Minibinder variants against a Thermococci Mut7-C RNAse domain-containing protein

The starting design was a 67-residue minibinder that lay with its first and third helices against a Mut7-C RNAse domain-containing protein from Thermococci. All structures and binding outcomes here came from computation, not from experiment.

Target sequence: MRKFIADMMLGRLARWLRLYGYDTLYGVEDDDDILRIARAEQRIILTRDSGLAERASRLGIPVILIRANSLEEQVAQLREEGVEFEELFPAGARCPKCNGPIKPTRKEEVRGKVPPSVYEAYDEFYVCESCGQIYWPGRQWREIVKMDKMLRGG

Starting design: PTPEERMLERIYPIVMAELIRRVREEGLNKRQYLREFRRLARELGANDKQVEVLAADAENFWDMVLQ

A model of the two together, with the target as the first chain:
Amino acid sequence: MRKFIADMMLGRLARWLRLYGYDTLYGVEDDDDILRIARAEQRIILTRDSGLAERASRLGIPVILIRANSLEEQVAQLREEGVEFEELFPAGARCPKCNGPIKPTRKEEVRGKVPPSVYEAYDEFYVCESCGQIYWPGRQWREIVKMDKMLRGG
Amino acid sequence: PTPEERMLERIYPIVMAELIRRVREEGLNKRQYLREFRRLARELGANDKQVEVLAADAENFWDMVLQ
Repeated sequence: MRKFIADMMLGRLARWLRLYGYDTLYGVEDDDDILRIARAEQRIILTRDSGLAERASRLGIPVILIRANSLEEQVAQLREEGVEFEELFPAGARCPKCNGPIKPTRKEEVRGKVPPSVYEAYDEFYVCESCGQIYWPGRQWREIVKMDKMLRGG
Repeated sequence: PTPEERMLERIYPIVMAELIRRVREEGLNKRQYLREFRRLARELGANDKQVEVLAADAENFWDMVLQ
């Protein structure tokens, strides 16, 4: 599965890639660090900066220059580049907040960590092993699926 | 599904569509987003308990997608 590192201009794209299970680093500001990390970890660089893209190309580091501003157009470009957007959260998703691995957790383990109304309403919970964020298949999931359909051109 | 559940299923996507638009166009932060979410949900008929269930889902959505 391909890994990415996104420049600071592509935060929403990074979150969307994480929802589809792509290991996607975000938050590295220094171009030299982006290049070093991408080479060391075999990541494809996602950037809107043509200078960074040119440098990466000269160094033999895979890079995609993202030309568009909207998430919809950015996702469409990635599809043209062969990036698949098939399975959405929870199947194999990365934490959209921190890029950490997400795993199912037992309901009793989230008691006191989510609002009582959420605990009572849902039986299925997932936790990010890195940052502790808890997720559940609520109405927010249906909104993400709806956004995914719109992004697929549906 | 119960009549209550049907109402919530009607209310939530309406409020979310408006709030997603406002976040993108007006730059609402998380606090403003949740405050407006609760206000609109109440306007559409949700009681206090229903609003808290809906707002929890909306907050999780913010953390997953909008932040």

Binder helix 1 ran along the target helix bearing Arg139, Arg142 and Glu143. Helix 3 supplied most of the other contacts: its Asp57 and Asn60 made hydrogen bonds around the target's Trp136 and Gln140, while its Phe61, Met64 and Val65 covered a largely hydrophobic patch around the target's Ile144. Each mutant was made from, and compared with, the baseline, meaning the best design up to that point.

With Y12F in binder helix 1, predicted binding was stronger. Tyr12 had rested against the target's Arg139 and Glu143, and Phe12 kept both contacts while adding Gln140. The tyrosine hydroxyl had no hydrogen-bond partner on the target, so removing it may have let the ring settle without burying an unsatisfied polar group. This mutant became the baseline.

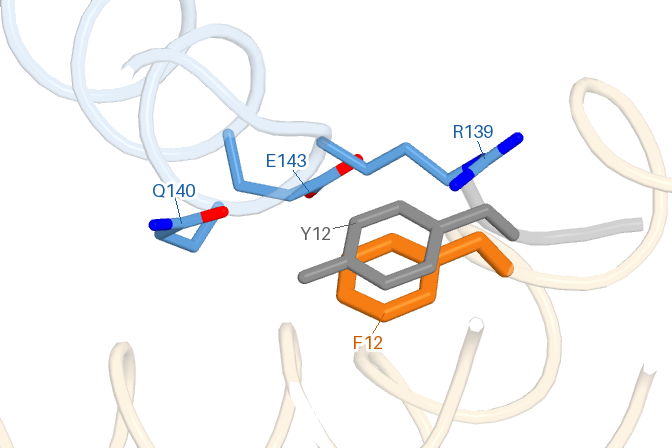
Y12F beside the target's Arg139, Gln140 and Glu143, with the old side chain in gray, the new one in orange and target residues in blue. Only one of the repeated predictions is pictured each time, with dashes for its possible hydrogen bonds; some don't hold up in repeat predictions, and the text doesn't count them.

The A56L mutant, altered in helix 3, was expected to be a weaker binder. Ala56 had sat against the target's Trp136, whereas leucine met Pro115 instead. Binder residues 65 and 66 gained contacts, but Asp57 lost its hydrogen bond to the target's Tyr122 and Phe12 lost touch with Gln140. The larger side chain probably nudged the binder out of position, and Ala56 was retained.

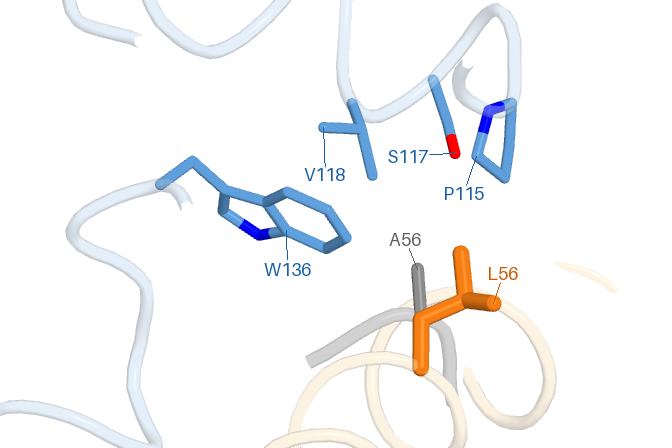
A56L with the target's Pro115, Ser117, Val118 and Trp136.

One turn further along helix 3, N60F weakened the modelled interaction. Asn60 had hydrogen-bonded to the target's Ile134 backbone and to Gln140 while lying against Tyr135 and Trp136. Phenylalanine touched Tyr135, Gln140 and Trp141 but could form neither bond, and its extra surface apparently did not make up the loss.

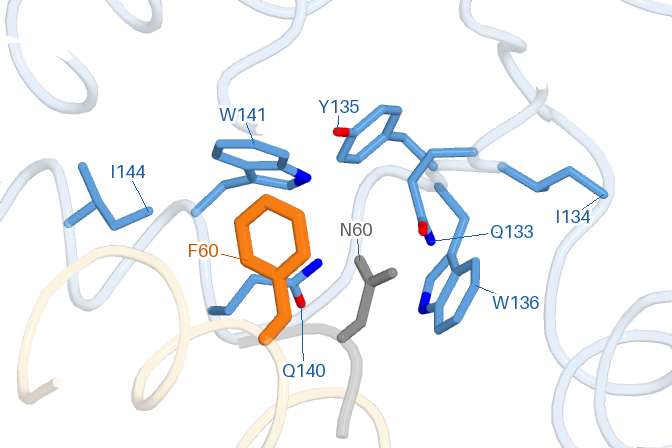
N60F among target residues including Ile134, Tyr135, Trp136, Gln140 and Trp141.

Predicted binding was far weaker with M64F, near the end of helix 3. Met64 had nestled among the target's Phe89, Pro96, Tyr135, Trp141 and Ile144. The mutant could not be placed reliably on the target, so its contacts were unknown. A plausible reading is that this pocket accommodates a slim, flexible chain much better than a rigid ring.

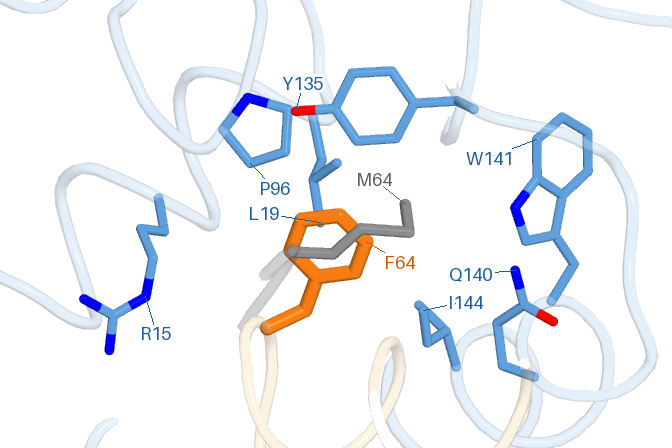
M64F and nearby target residues, including Pro96, Tyr135, Trp141 and Ile144.

R24K in helix 1 left predicted binding about the same. The binder's Arg24 had been close to the target's Arg12, a potentially repulsive pairing, and lysine kept the positive charge but made no lasting contact. The pairing seemed to cost little, and the baseline still carried only Y12F.

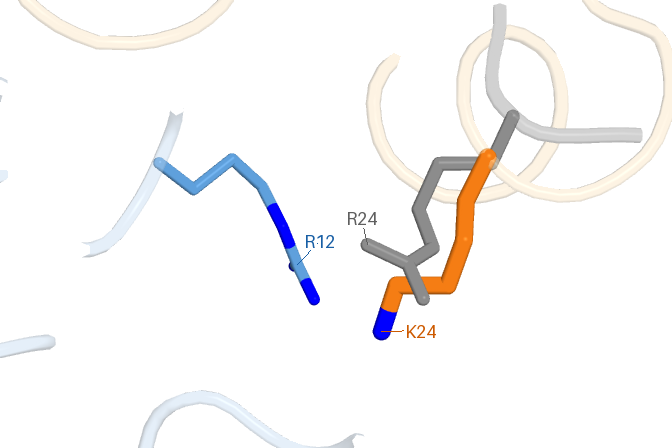
R24K and the target's Arg12.

The modelled interaction became far weaker with D57V in helix 3. Asp57 had hydrogen-bonded to the target's Tyr122, Trp136 and Arg139 backbone, and had also lain against the Arg139 side chain and formed a salt bridge with it. Valine can make none of those polar interactions, which likely explains why no dependable bound arrangement emerged.

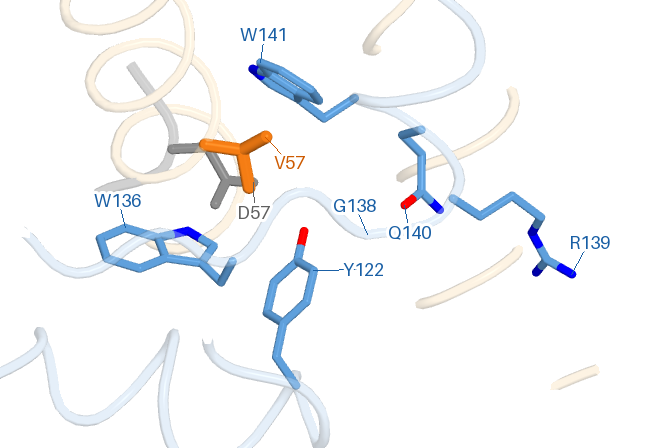
D57V with surrounding target residues, including Tyr122, Trp136 and Arg139.

D57I was likewise expected to give a far weaker binder. Isoleucine offered more hydrophobic surface than valine, yet the binder's placement was again uncertain. Together, the two mutants suggested that this site depended on the charge and hydrogen bonds of the carboxylate, and Asp57 stayed.

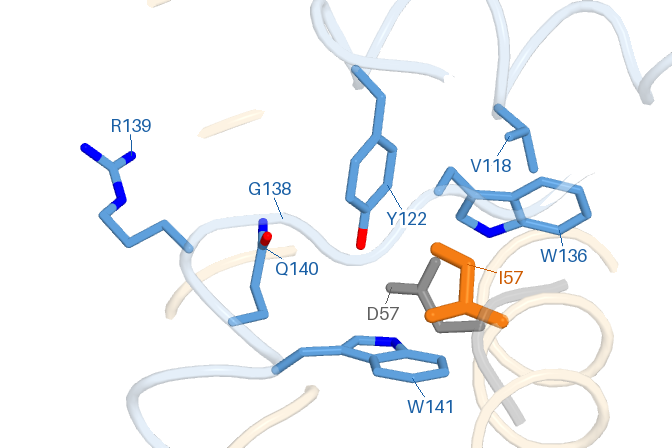
D57I near the target's Val118, Tyr122, Trp136 and Arg139.

With N60I, predicted binding was weaker. Isoleucine preserved the asparagine's packing against the target's Tyr135, Trp136 and Gln140 but gave up the hydrogen bonds to Ile134 and Gln140. A new hydrogen bond from the binder's Glu52 to the target's Ser117 evidently did not compensate.

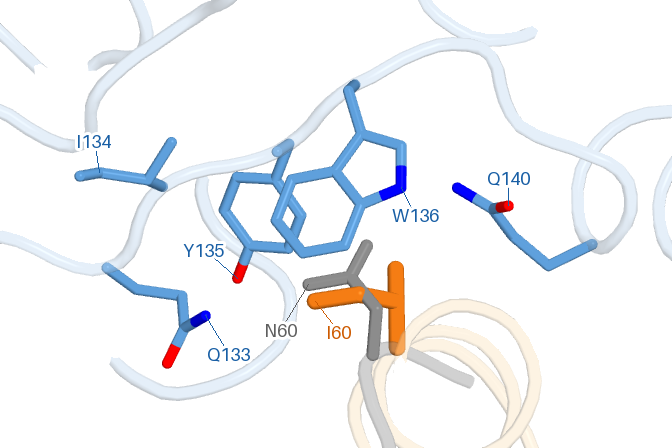
N60I alongside the target's Gln133, Ile134, Tyr135, Trp136 and Gln140.

N60V also weakened the modelled interaction. Valine touched the same three target residues as isoleucine and lacked the same two bonds. Nonpolar side chains of three sizes had now fallen short at this position, pointing to the amide's hydrogen bonding as what mattered. The baseline kept Asn60.

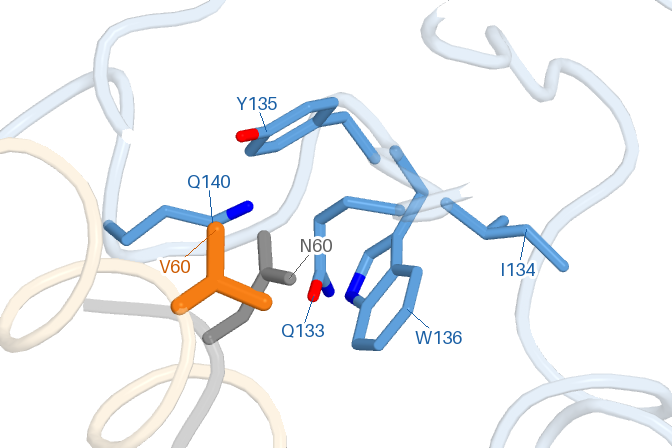
N60V with the target's Gln133 to Trp136 segment and Gln140.

The E9D mutant, changed in helix 1, was expected to be a stronger binder. Glu9 had formed salt bridges with the target's Arg139 and Arg142, and Asp9 formed the same pair, so the contacts alone did not explain the gain. A shorter side chain may lose less freedom when held between two arginines. E9D joined Y12F in the baseline.

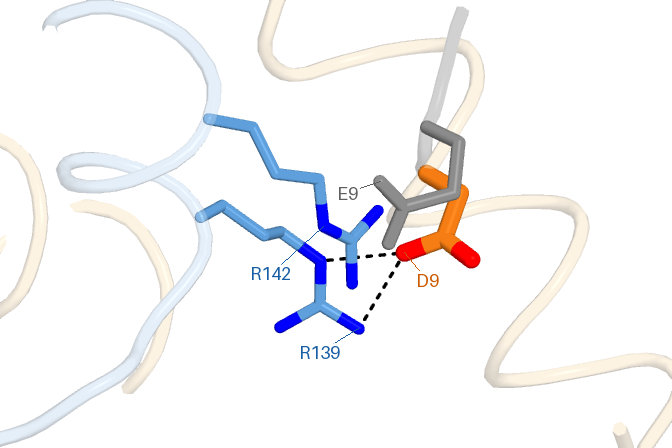
E9D with the target's Arg139 and Arg142.

A56Y made predicted binding weaker. In this baseline, Ala56 only grazed the target's Pro115, Val118 and Trp136, and tyrosine pressed against all three. However, the neighbouring binder residue Asp57 lost its hydrogen bonds to Tyr122, Trp136 and the Arg139 backbone. As with leucine, added bulk seemed to come at the expense of the polar network next door, and the substitution was dropped.

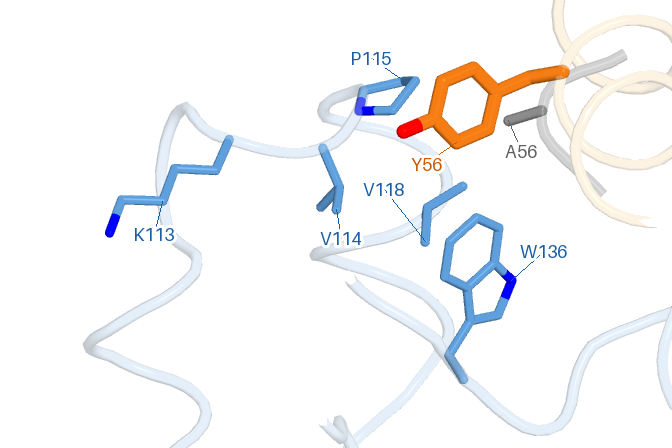
A56Y beside the target's Lys113, Val114, Pro115, Val118 and Trp136.

With F12E, the modelled interaction got far weaker. Of the ring's packing against the target's Arg139, Gln140 and Glu143, glutamate kept only Arg139, and it brought a negative charge close to Glu143. The binder's Leu54 also lost contact with Arg139. Repulsion and lost packing probably both contributed, and Phe12 remained.

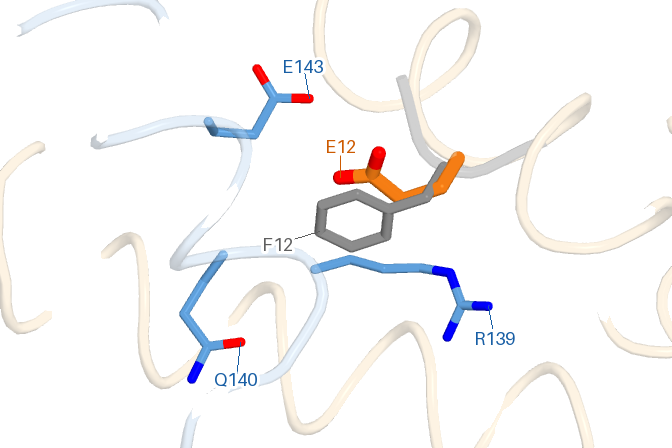
F12E with the target's Arg139, Gln140 and Glu143.

Predicted binding was essentially unchanged by D63E in helix 3. Asp63 had only brushed the target's Arg15, Pro96, Lys97 and Gln133. The longer glutamate formed a salt bridge with Lys97 and leaned on Gln133, while its backbone hydrogen-bonded to Arg15. Such polar contacts at the rim may gain little over contact with water, and the substitution was not kept.

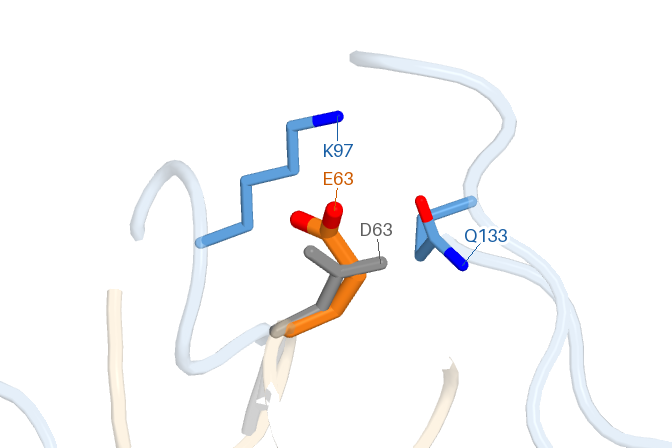
D63E near the target's Lys97 and Gln133.

Q67G, at the binder's C-terminus, strengthened the modelled interaction. Glutamine and glycine each made only glancing contact with the target's Arg15, but in the mutant the backbone of the binder's Leu66 gained a hydrogen bond to the target's Arg12. Glycine may have let the chain end settle more comfortably, although that bond had also appeared in both position 56 mutants and was no guarantee of improvement. Q67G was added to the baseline.

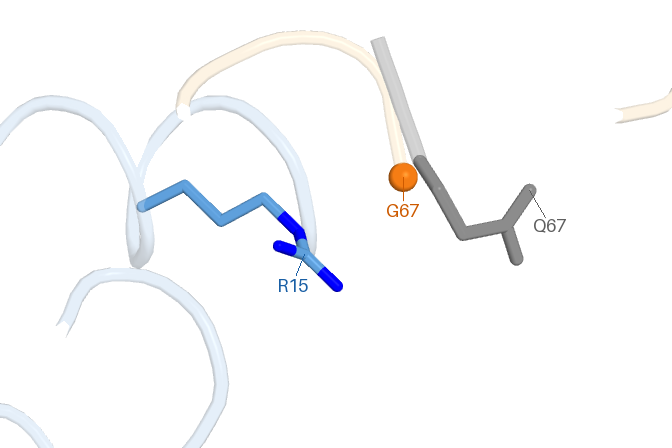
Q67G and the target's Arg15.

V53F in helix 3 made no appreciable difference to predicted binding. Val53 had scarcely reached the target's Ser117 and Arg139, whereas phenylalanine lay against Ser117, Val118, Ala121 and Tyr122. Meanwhile the binder's Asp57 lost its salt bridge to Arg139. The gain and loss may have cancelled, and Val53 was retained.

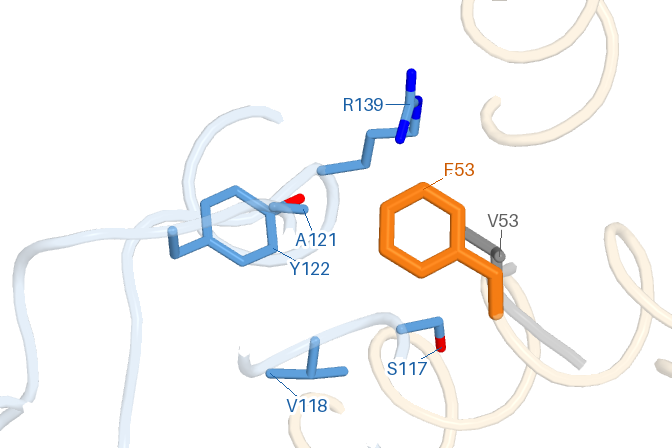
V53F with the target's Ser117, Val118, Ala121, Tyr122 and Arg139.

The modelled interaction stayed about level with the charge reversal R24D. Arg24 had been at the edge of contact with the target's Arg12, and aspartate formed a salt bridge with it. The binder's Phe61 also reached the target's Met147, but Leu66 lost its backbone bond to Arg12 and Met16 came away from Glu143. Arg12 appeared simply to have traded partners, and the baseline stood.

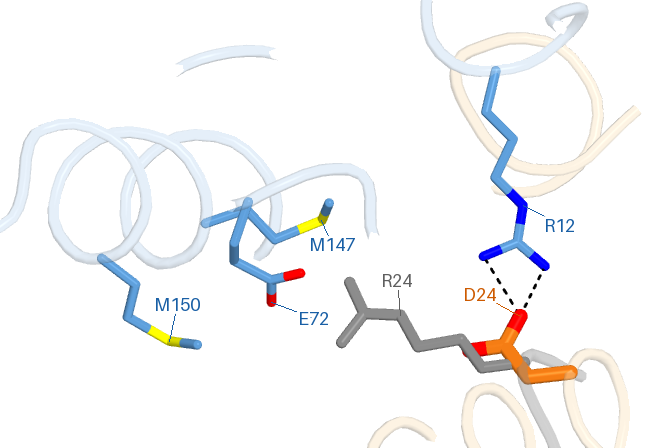
R24D with the target's Arg12, Glu72, Met147 and Met150.

The best design overall combined E9D, Y12F and Q67G. It was expected to be a far stronger binder than the starting design, and its interface was predicted with confidence.

Final design: PTPEERMLDRIFPIVMAELIRRVREEGLNKRQYLREFRRLARELGANDKQVEVLAADAENFWDMVLG

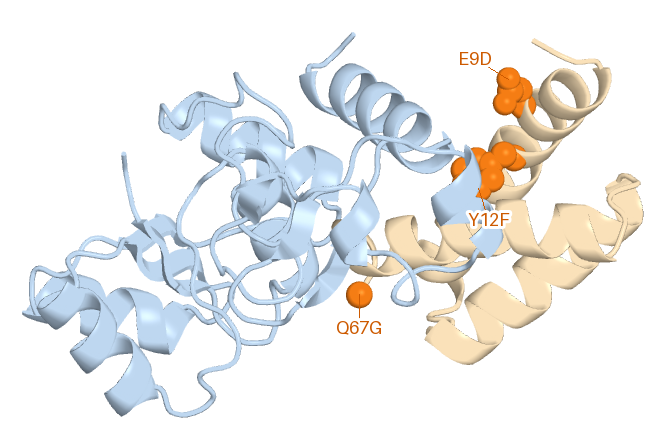
The whole final complex, with the target in pale blue, the binder in pale orange and the changes from the start (E9D, Y12F and Q67G) as orange spheres.

Taken together, the predictions favored a binder anchored by three helix 3 residues: aspartate at 57 to engage the target's Tyr122, Trp136 and Arg139, asparagine at 60 to hydrogen-bond with Ile134 and Gln140, and flexible methionine at 64 for the pocket lined by Phe89, Pro96, Tyr135 and Ile144. On helix 1 they favored a short acid at 9, facing the target's Arg139 and Arg142, and phenylalanine at 12. Small residues were preferred at 56 and at the C-terminus. The binder's Leu8, Met16, Leu54, Phe61 and Val65 supplied further packing but were never varied.

The predictions argued against nonpolar replacements at binder positions 57 and 60, phenylalanine at 64, bulk at 56, and an acid at 12 beside the target's Glu143. Extra salt bridges from 24 or 63 and extra packing from 53 brought no net predicted gain, so preserving the central hydrogen bonds appeared to matter more than adding contacts around them.